# Mutating a minibinder against a Pseudomonadota transcriptional regulator

The target is a transcriptional regulator from Pseudomonadota, possibly one domain of it.

Target sequence: MDQTVAKKTGSALKRIEGQVRGLQKMIDEDRYCIDIVTQIEAVRAALARVEADLLRQHLQHCVHKAMASRERGEQERVIEELVQVFRRQN

Starting binder sequence: SDSDDLLELFRMFKRILRRALKRIPDTEKFKRLKIILRVLLEPMEKAKDEEEIIEVLDFSMRVFGPLVEKIASQ

Predicted structure:
């Protein structure tokens, strides 16, 4: 993983950790249920963005290397990975 | 000529992919498909000579075969 991507991802996950701690505090404070649900939705969206960024960066790197190598075997491994990423979607 | 046909096919293919990315909804159902399309389009936008175009088209078609088969089986 690229050093810049790892640092950006780590920072985003740190912020998400804080958001989850905030949810725990809201529950402890008996906050209005809809406010808690709204915050849960925000956390889910933040995680989805991290997932998408990681996946795109990984696949871009794999495709770039496979095409630079011009080796059919390496390209076939990357092609299968792309197909599996699609197949594992909920 | 054969070279002109290849370039025209490549331009048409890129246009189709760009349009697909704009038309496919930004939903969880299609998120990974759109990621794959963007990853394939990037080297297409950078390909400058016939050798690069052939390589990128070959790679992309080898991805689309299994991908289309999976979509059709849903």
């Amino acid at each position: 993983m690229d050093q810049t991507v790892a640092k950006k991802t780590g920072s985003a996950l740190k912020r998400i950790e804080g958001q989850v701690r905030g949810l725990q505090k809201m529950i402890d404070e008996d906050r209005y249920c809809i406010d808690i649900v709204t915050q849960i939705e925000a956390v889910r969206a933040a995680l989805a963005r991290v997932e998408a960024d990681l996946l795109r960066q990984h696949l871009q790197h794999c495709v770039h290397k496979a095409m630079a190598s011009r080796e059919r075997g390496e390209q076939e491994r990357v092609i299968e990975e792309l197909v599996q990423v699609f197949r594992r979607q909920n | 000529s054969d070279s002109d046909d290849l370039l025209e096919l490549f331009r048409m293919f890129k246009r189709i992919l760009r349009r697909a990315l704009k038309r496919i909804p930004d939903t969880e159902k299609f998120k990974r498909l759109k990621i794959i399309l963007r990853v394939l389009l990037e080297p297409m936008e950078k390909a400058k000579d016939e050798e690069e175009i052939i390589e990128v088209l070959d790679f992309s078609m080898r991805v689309f075969g299994p991908l289309v088969e999976k979509i059709a089986s849903q």

All structures and binding outcomes here come from computation rather than measurement.

## The end of binder helix 3

Trial 1. With K70V, predicted binding to the target gets better. Binder Lys70 lies against target Phe86 and Arg87, and valine keeps both contacts. The likely benefit is a nonpolar side chain beside the aromatic ring, with no positive charge to repel the arginine. K70V is carried forward.

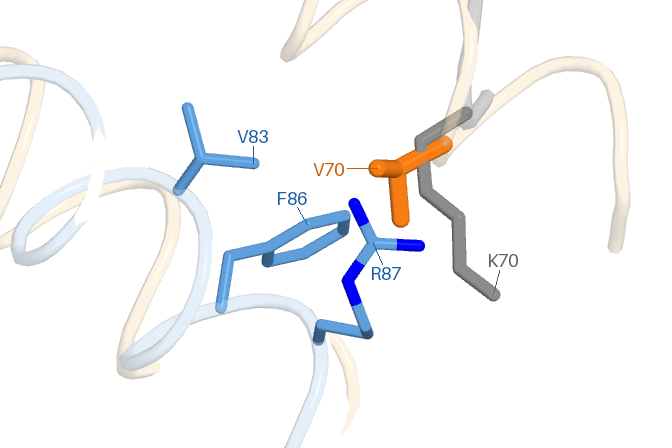
K70V, with the old side chain in gray, the new one in orange, and target Val83, Phe86 and Arg87 in blue. Each close-up shows one of several predicted models, with close polar atoms joined by dashes; the text goes by what most predictions agree on, which may be fewer bonds.

## Along binder helix 2

Trial 2. Modeling suggests that, upon V39T/E51Q, the binder loses a great deal of affinity. Binder Thr39 keeps valine's contacts with target Leu59, Gln60 and Val63, but brings a hydroxyl into a largely nonpolar patch. On helix 3, replacing binder Glu51 removes a salt bridge to target Arg70. Binder Ile36 also parts from target Leu82. Either mutation could be responsible, and neither is kept.

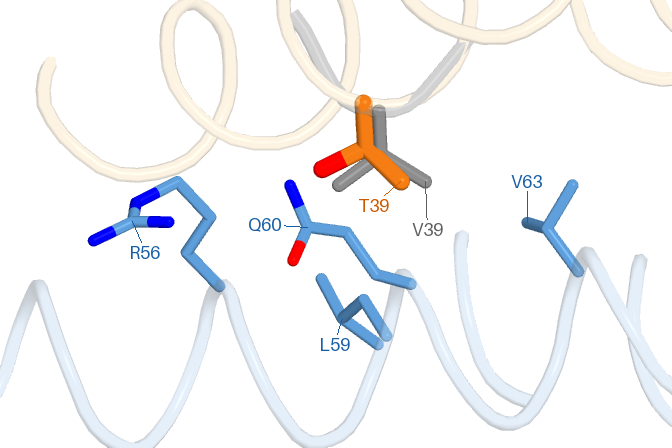
V39T with target Arg56, Leu59, Gln60 and Val63.

Trial 3. Status of L33Y/R38L: predicted affinity greatly diminished versus the running best. Binder Tyr33 meets target Phe86, as leucine does. Binder Leu38 removes a like charge near target Arg56, but only grazes that residue where Arg38 rests against it. Tyrosine's bulk or the looser packing may be to blame, though the contacts hardly explain so large a drop. Both are discarded.

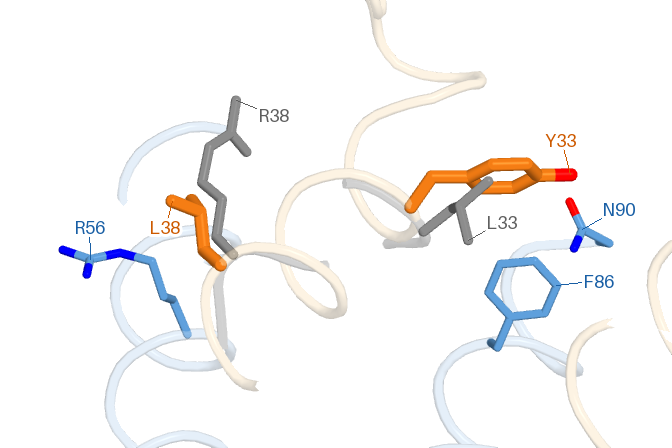
L33Y/R38L with target Arg56, Phe86 and Asn90.

Trial 4. When it comes to E42D/Q74F, modeled binding gets worse. Binder Glu42 hydrogen-bonds to target Gln60, which the shorter aspartate apparently cannot reach. At the binder's C-terminus, Gln74 touches target Asn90, while Phe74 finds no lasting partner. Each mutation gives up a contact, and the running best stands.

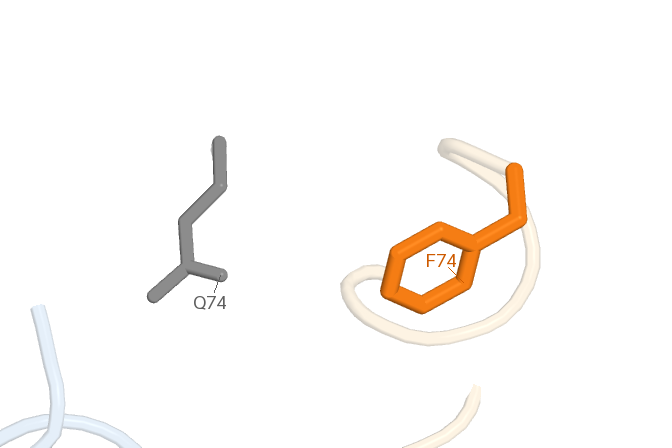
Q74F, with the old binder laid onto the new pose and no target residue close enough to draw.

Trial 5. Modeling suggests that R32H/R38E costs the binder affinity. Binder His32 preserves arginine's contacts with target Leu55, Val85 and Gln89, but not its salt bridge to target Glu51. Binder Glu38 gains a salt bridge to target Arg56, while binder Val70 slips away from target Arg87. Since the new charge pair looks favorable, R32H is the likelier cause. The pair is dropped.

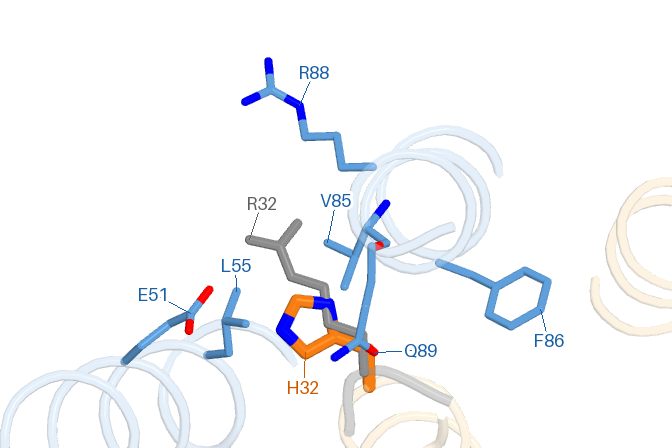
R32H with target Glu51, Leu55, Val85, Phe86, Arg88 and Gln89.

Trial 6. Status of E28Q/K31S: computed affinity roughly retained from the running best. Binder Glu28 puts a like charge near target Glu51, while binder Lys31 forms a salt bridge with it. Their neutral replacements only brush the target, and the backbone hydrogen bond from position 28 to target Gln89 goes. Removing a repulsion and an attraction together may cancel out. Neither mutation is adopted.

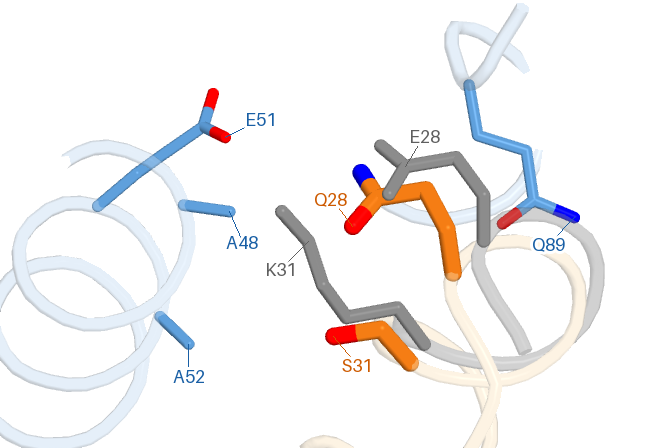
E28Q/K31S with target Ala48, Glu51, Ala52 and Gln89.

Trial 7. With R38E/Q74M, predicted binding gets better. Binder Glu38 again turns repulsion from target Arg56 into a salt bridge, this time with binder Arg32 intact. The binder's terminal residue trades target Asn90 for Phe86, a suitable partner for flexible, nonpolar methionine, and binder Phe59 adds contact with target Ala66. Both mutations plausibly help, and both join K70V in the running best.

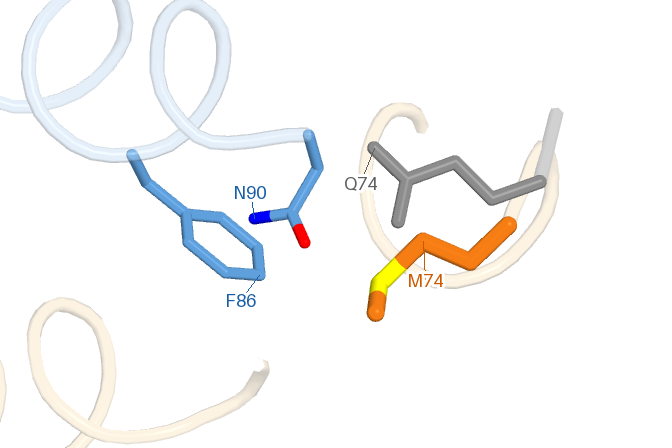
Q74M with target Phe86 and Asn90.

## Around target Met67

Trial 8. Modeling suggests that, upon P43G/V56A, the binder gains affinity. On helix 3, binder Val56 only skims target Met67, whereas Ala56 settles against it. Binder position 43 stays marginal, but losing proline may relieve strain in helix 2, and the smaller residues may allow a closer approach.

Contacts shift elsewhere too. Binder Glu55 and the Lys29 backbone gain hydrogen bonds to target Gln75 and Asn90, respectively, and binder Met74 also reaches Asn90. Binder Ile36 and Arg62 lose their packing against target Phe86 and Arg72. The credit cannot be divided, and both mutations are carried forward.

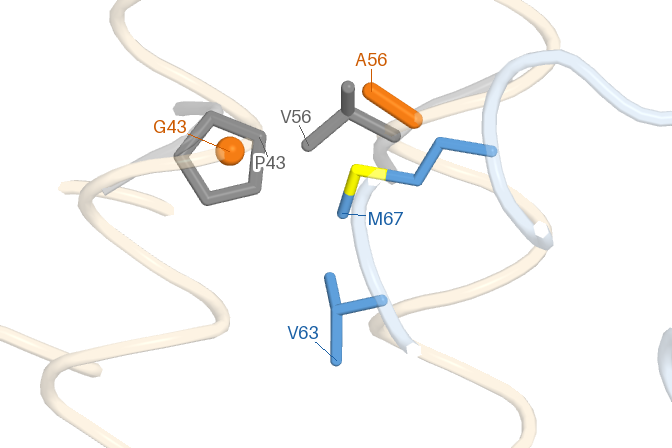
P43G/V56A with target Val63 and Met67.

Trial 9. Status of E55S: predicted affinity about level with the running best. On helix 3, binder Glu55 hydrogen-bonds to target Gln75, while serine bonds to the backbone of target Met67. One polar contact seems to substitute for the other. The running best keeps glutamate.

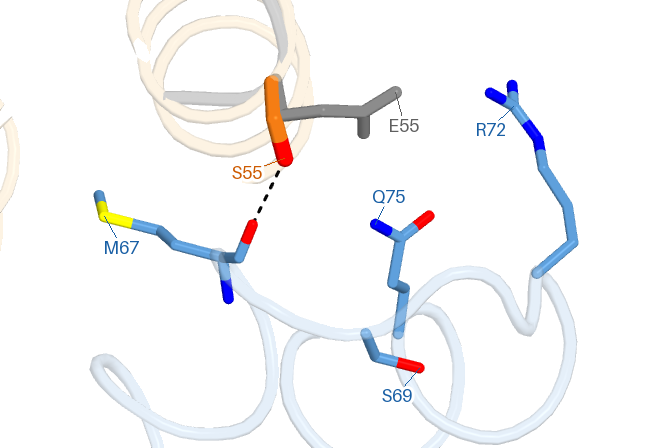
E55S with target Met67, Ser69, Arg72 and Gln75.

## The middle of binder helix 3 and outlying positions

Trial 10. When it comes to F30Y/V63A, computed binding gets worse. Binder Val63 sits against target Ile79 and Leu82, but alanine reaches only Ile79, and binder Pro66 loses target Val83. On helix 2, binder Tyr30 gives up phenylalanine's faint contact with target Phe86. Thinner nonpolar packing, the added hydroxyl or both may matter. Neither mutation is kept.

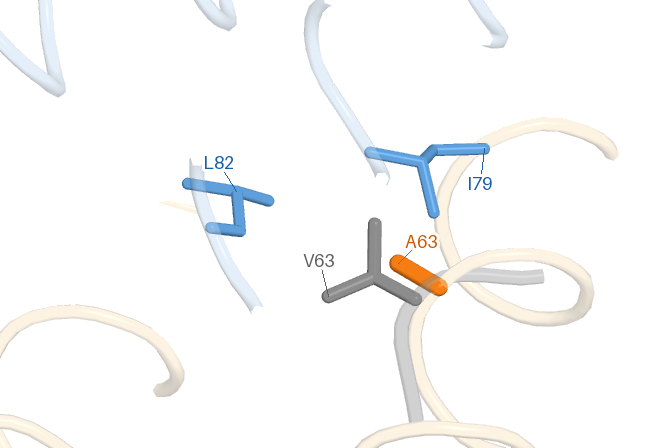
V63A with target Ile79 and Leu82.

Trial 11. Modeling suggests that the binder roughly retains its affinity upon D2A. Binder position 2 lies on helix 1, where neither aspartate nor alanine makes lasting contact with the target, consistent with the lack of effect. The running best is unchanged.

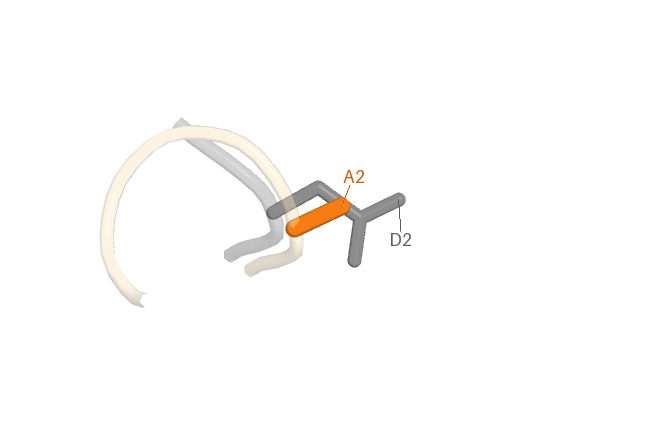
D2A, with no target residue near enough to be shown.

Trial 12. Status of K29R/V63A: expected affinity essentially retained. On helix 2, binder Arg29 lacks lysine's backbone hydrogen bond to target Asn90. As in trial 10, binder Ala63 and Pro66 lose target Leu82 and Val83, while binder Ile36 regains target Phe86. V63A therefore does not always bring a net loss: either F30Y contributes to the earlier drop or K29R compensates here. The pair is not adopted.

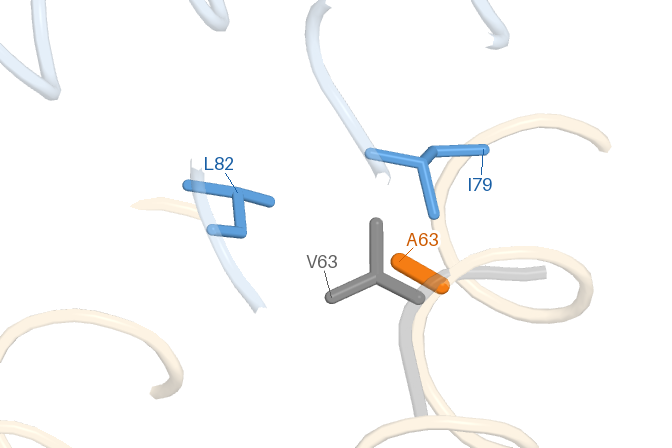
V63A beside target Ile79 and Leu82.

## Facing target Glu51 and Arg56

Trial 13. With R32Y/V39A, predicted binding gets worse. Binder Tyr32 still lies against target Leu55, Val85 and Gln89, but exchanges the salt bridge with target Glu51 for a hydrogen bond and loses the bond to the Val85 backbone. Binder Ala39 keeps valine's neighbors with less surface to bury. Either change could hurt, even though binder Lys31 now pairs with target Glu51. Both are dropped.

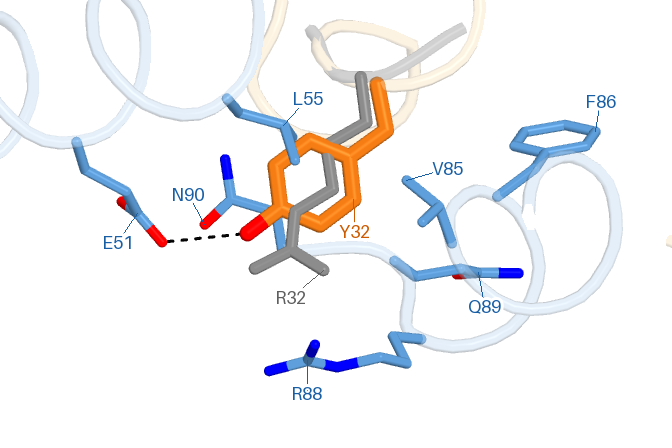
R32Y with target Glu51, Leu55, Val85, Phe86, Arg88, Gln89 and Asn90.

Trial 14. Modeling suggests that, upon E38M/M44Q, affinity falls steeply. Binder Met38 cannot form glutamate's salt bridge and only grazes target Arg56. Further along helix 2, binder Gln44 loses methionine's light contact with target Met67. Binder Phe59 and Met74 also part from target Val78 and Asn90. The broken charge pair is a likely contributor, though M44Q may matter too. The running best stands.

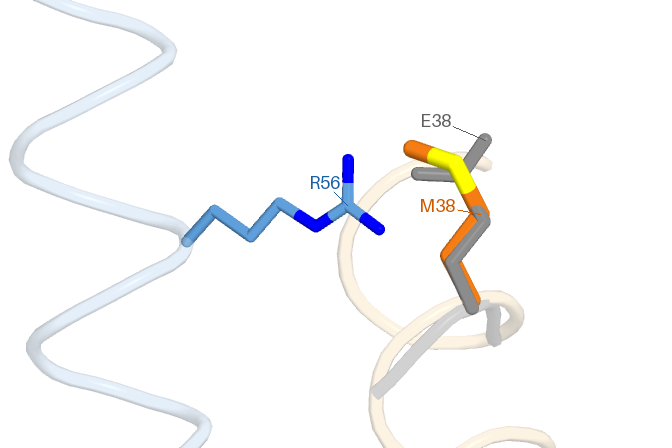
E38M with target Arg56.

Trial 15. Status of K31Y/I35M: modeled affinity about the same as the running best. Binder Tyr31 hydrogen-bonds to target Glu51, replacing lysine's bond to the target Ala48 backbone. Binder Met35 keeps isoleucine's contacts with target Ala52 and Arg56 and adds Leu55 and Leu59. Binder Lys29 and Met74 lose their hold on target Asn90, perhaps offsetting the wider packing. Neither mutation is kept.

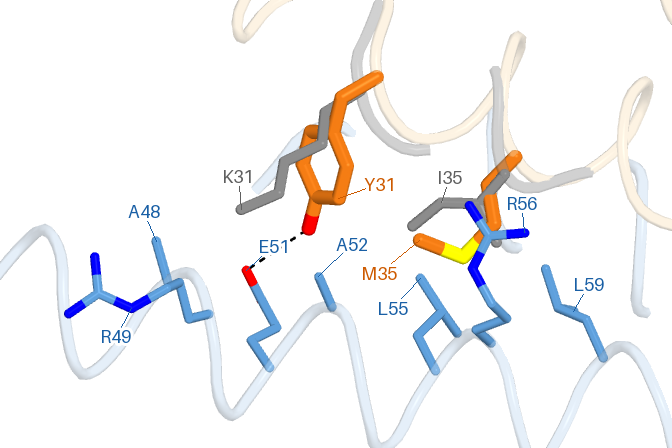
K31Y/I35M with target Ala48, Arg49, Glu51, Ala52, Leu55, Arg56 and Leu59.

Trial 16. When it comes to K31R, predicted binding stays about where it is. Binder Arg31 loses the hydrogen bond to the target Ala48 backbone and only brushes the surface, suggesting that this bond contributes little. The running best keeps lysine.

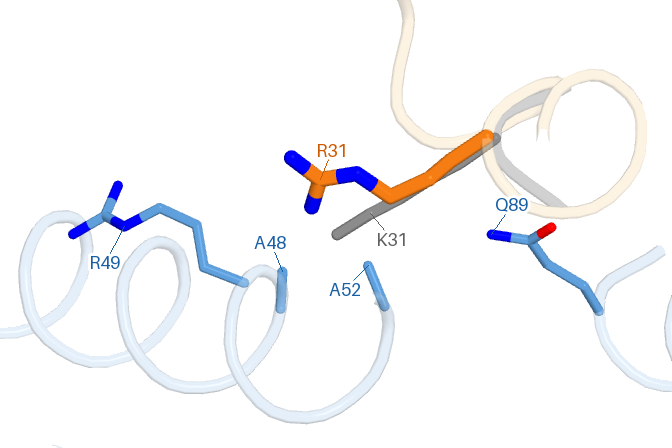
K31R with target Ala48, Arg49, Ala52 and Gln89.

## The whole interface

The overall best is the design from trial 8, carrying R38E/P43G/V56A/K70V/Q74M. Its predicted binding is far better than that of the starting binder, and its interface is modeled with confidence.

Final binder sequence: SDSDDLLELFRMFKRILRRALKRIPDTEKFKRLKIILEVLLEGMEKAKDEEEIIEALDFSMRVFGPLVEVIASM

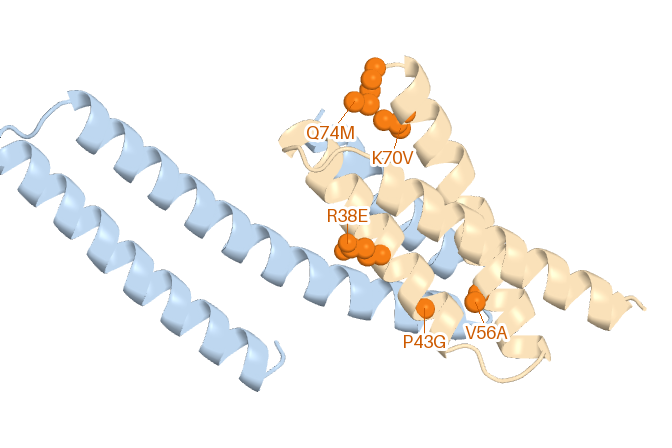
The final complex, with the target in pale blue, the binder in pale orange and the side chains that differ from the start as orange spheres.

The predictions favor a nonpolar face spread across binder helices 2 and 3. Binder Phe59 sits among target Val63, Ala66, Met67, Val78, Ile79 and Leu82, flanked by binder Val39 and Val63. Binder Leu33, Leu67, Val70, Ile71 and Met74 surround target Phe86. Valine in place of lysine at binder position 70 is the only gain traced to a single mutation. Small residues at binder positions 43 and 56, near target Met67, are favored as a pair.

Around that face, the predictions favor complementary charges and sufficient reach: binder Arg32 for target Glu51, binder Glu38 for target Arg56, and binder Glu42 for target Gln60. Binder positions 2, 31 and 55 appear tolerant of the substitutions tried.

The predictions lean against replacing binder Arg32, placing a nonpolar residue at 38, making 39 smaller or polar, shortening 42, or introducing tyrosine at 30 or 33. Each of these cautions rests on paired mutations, so it remains an inference about the individual position.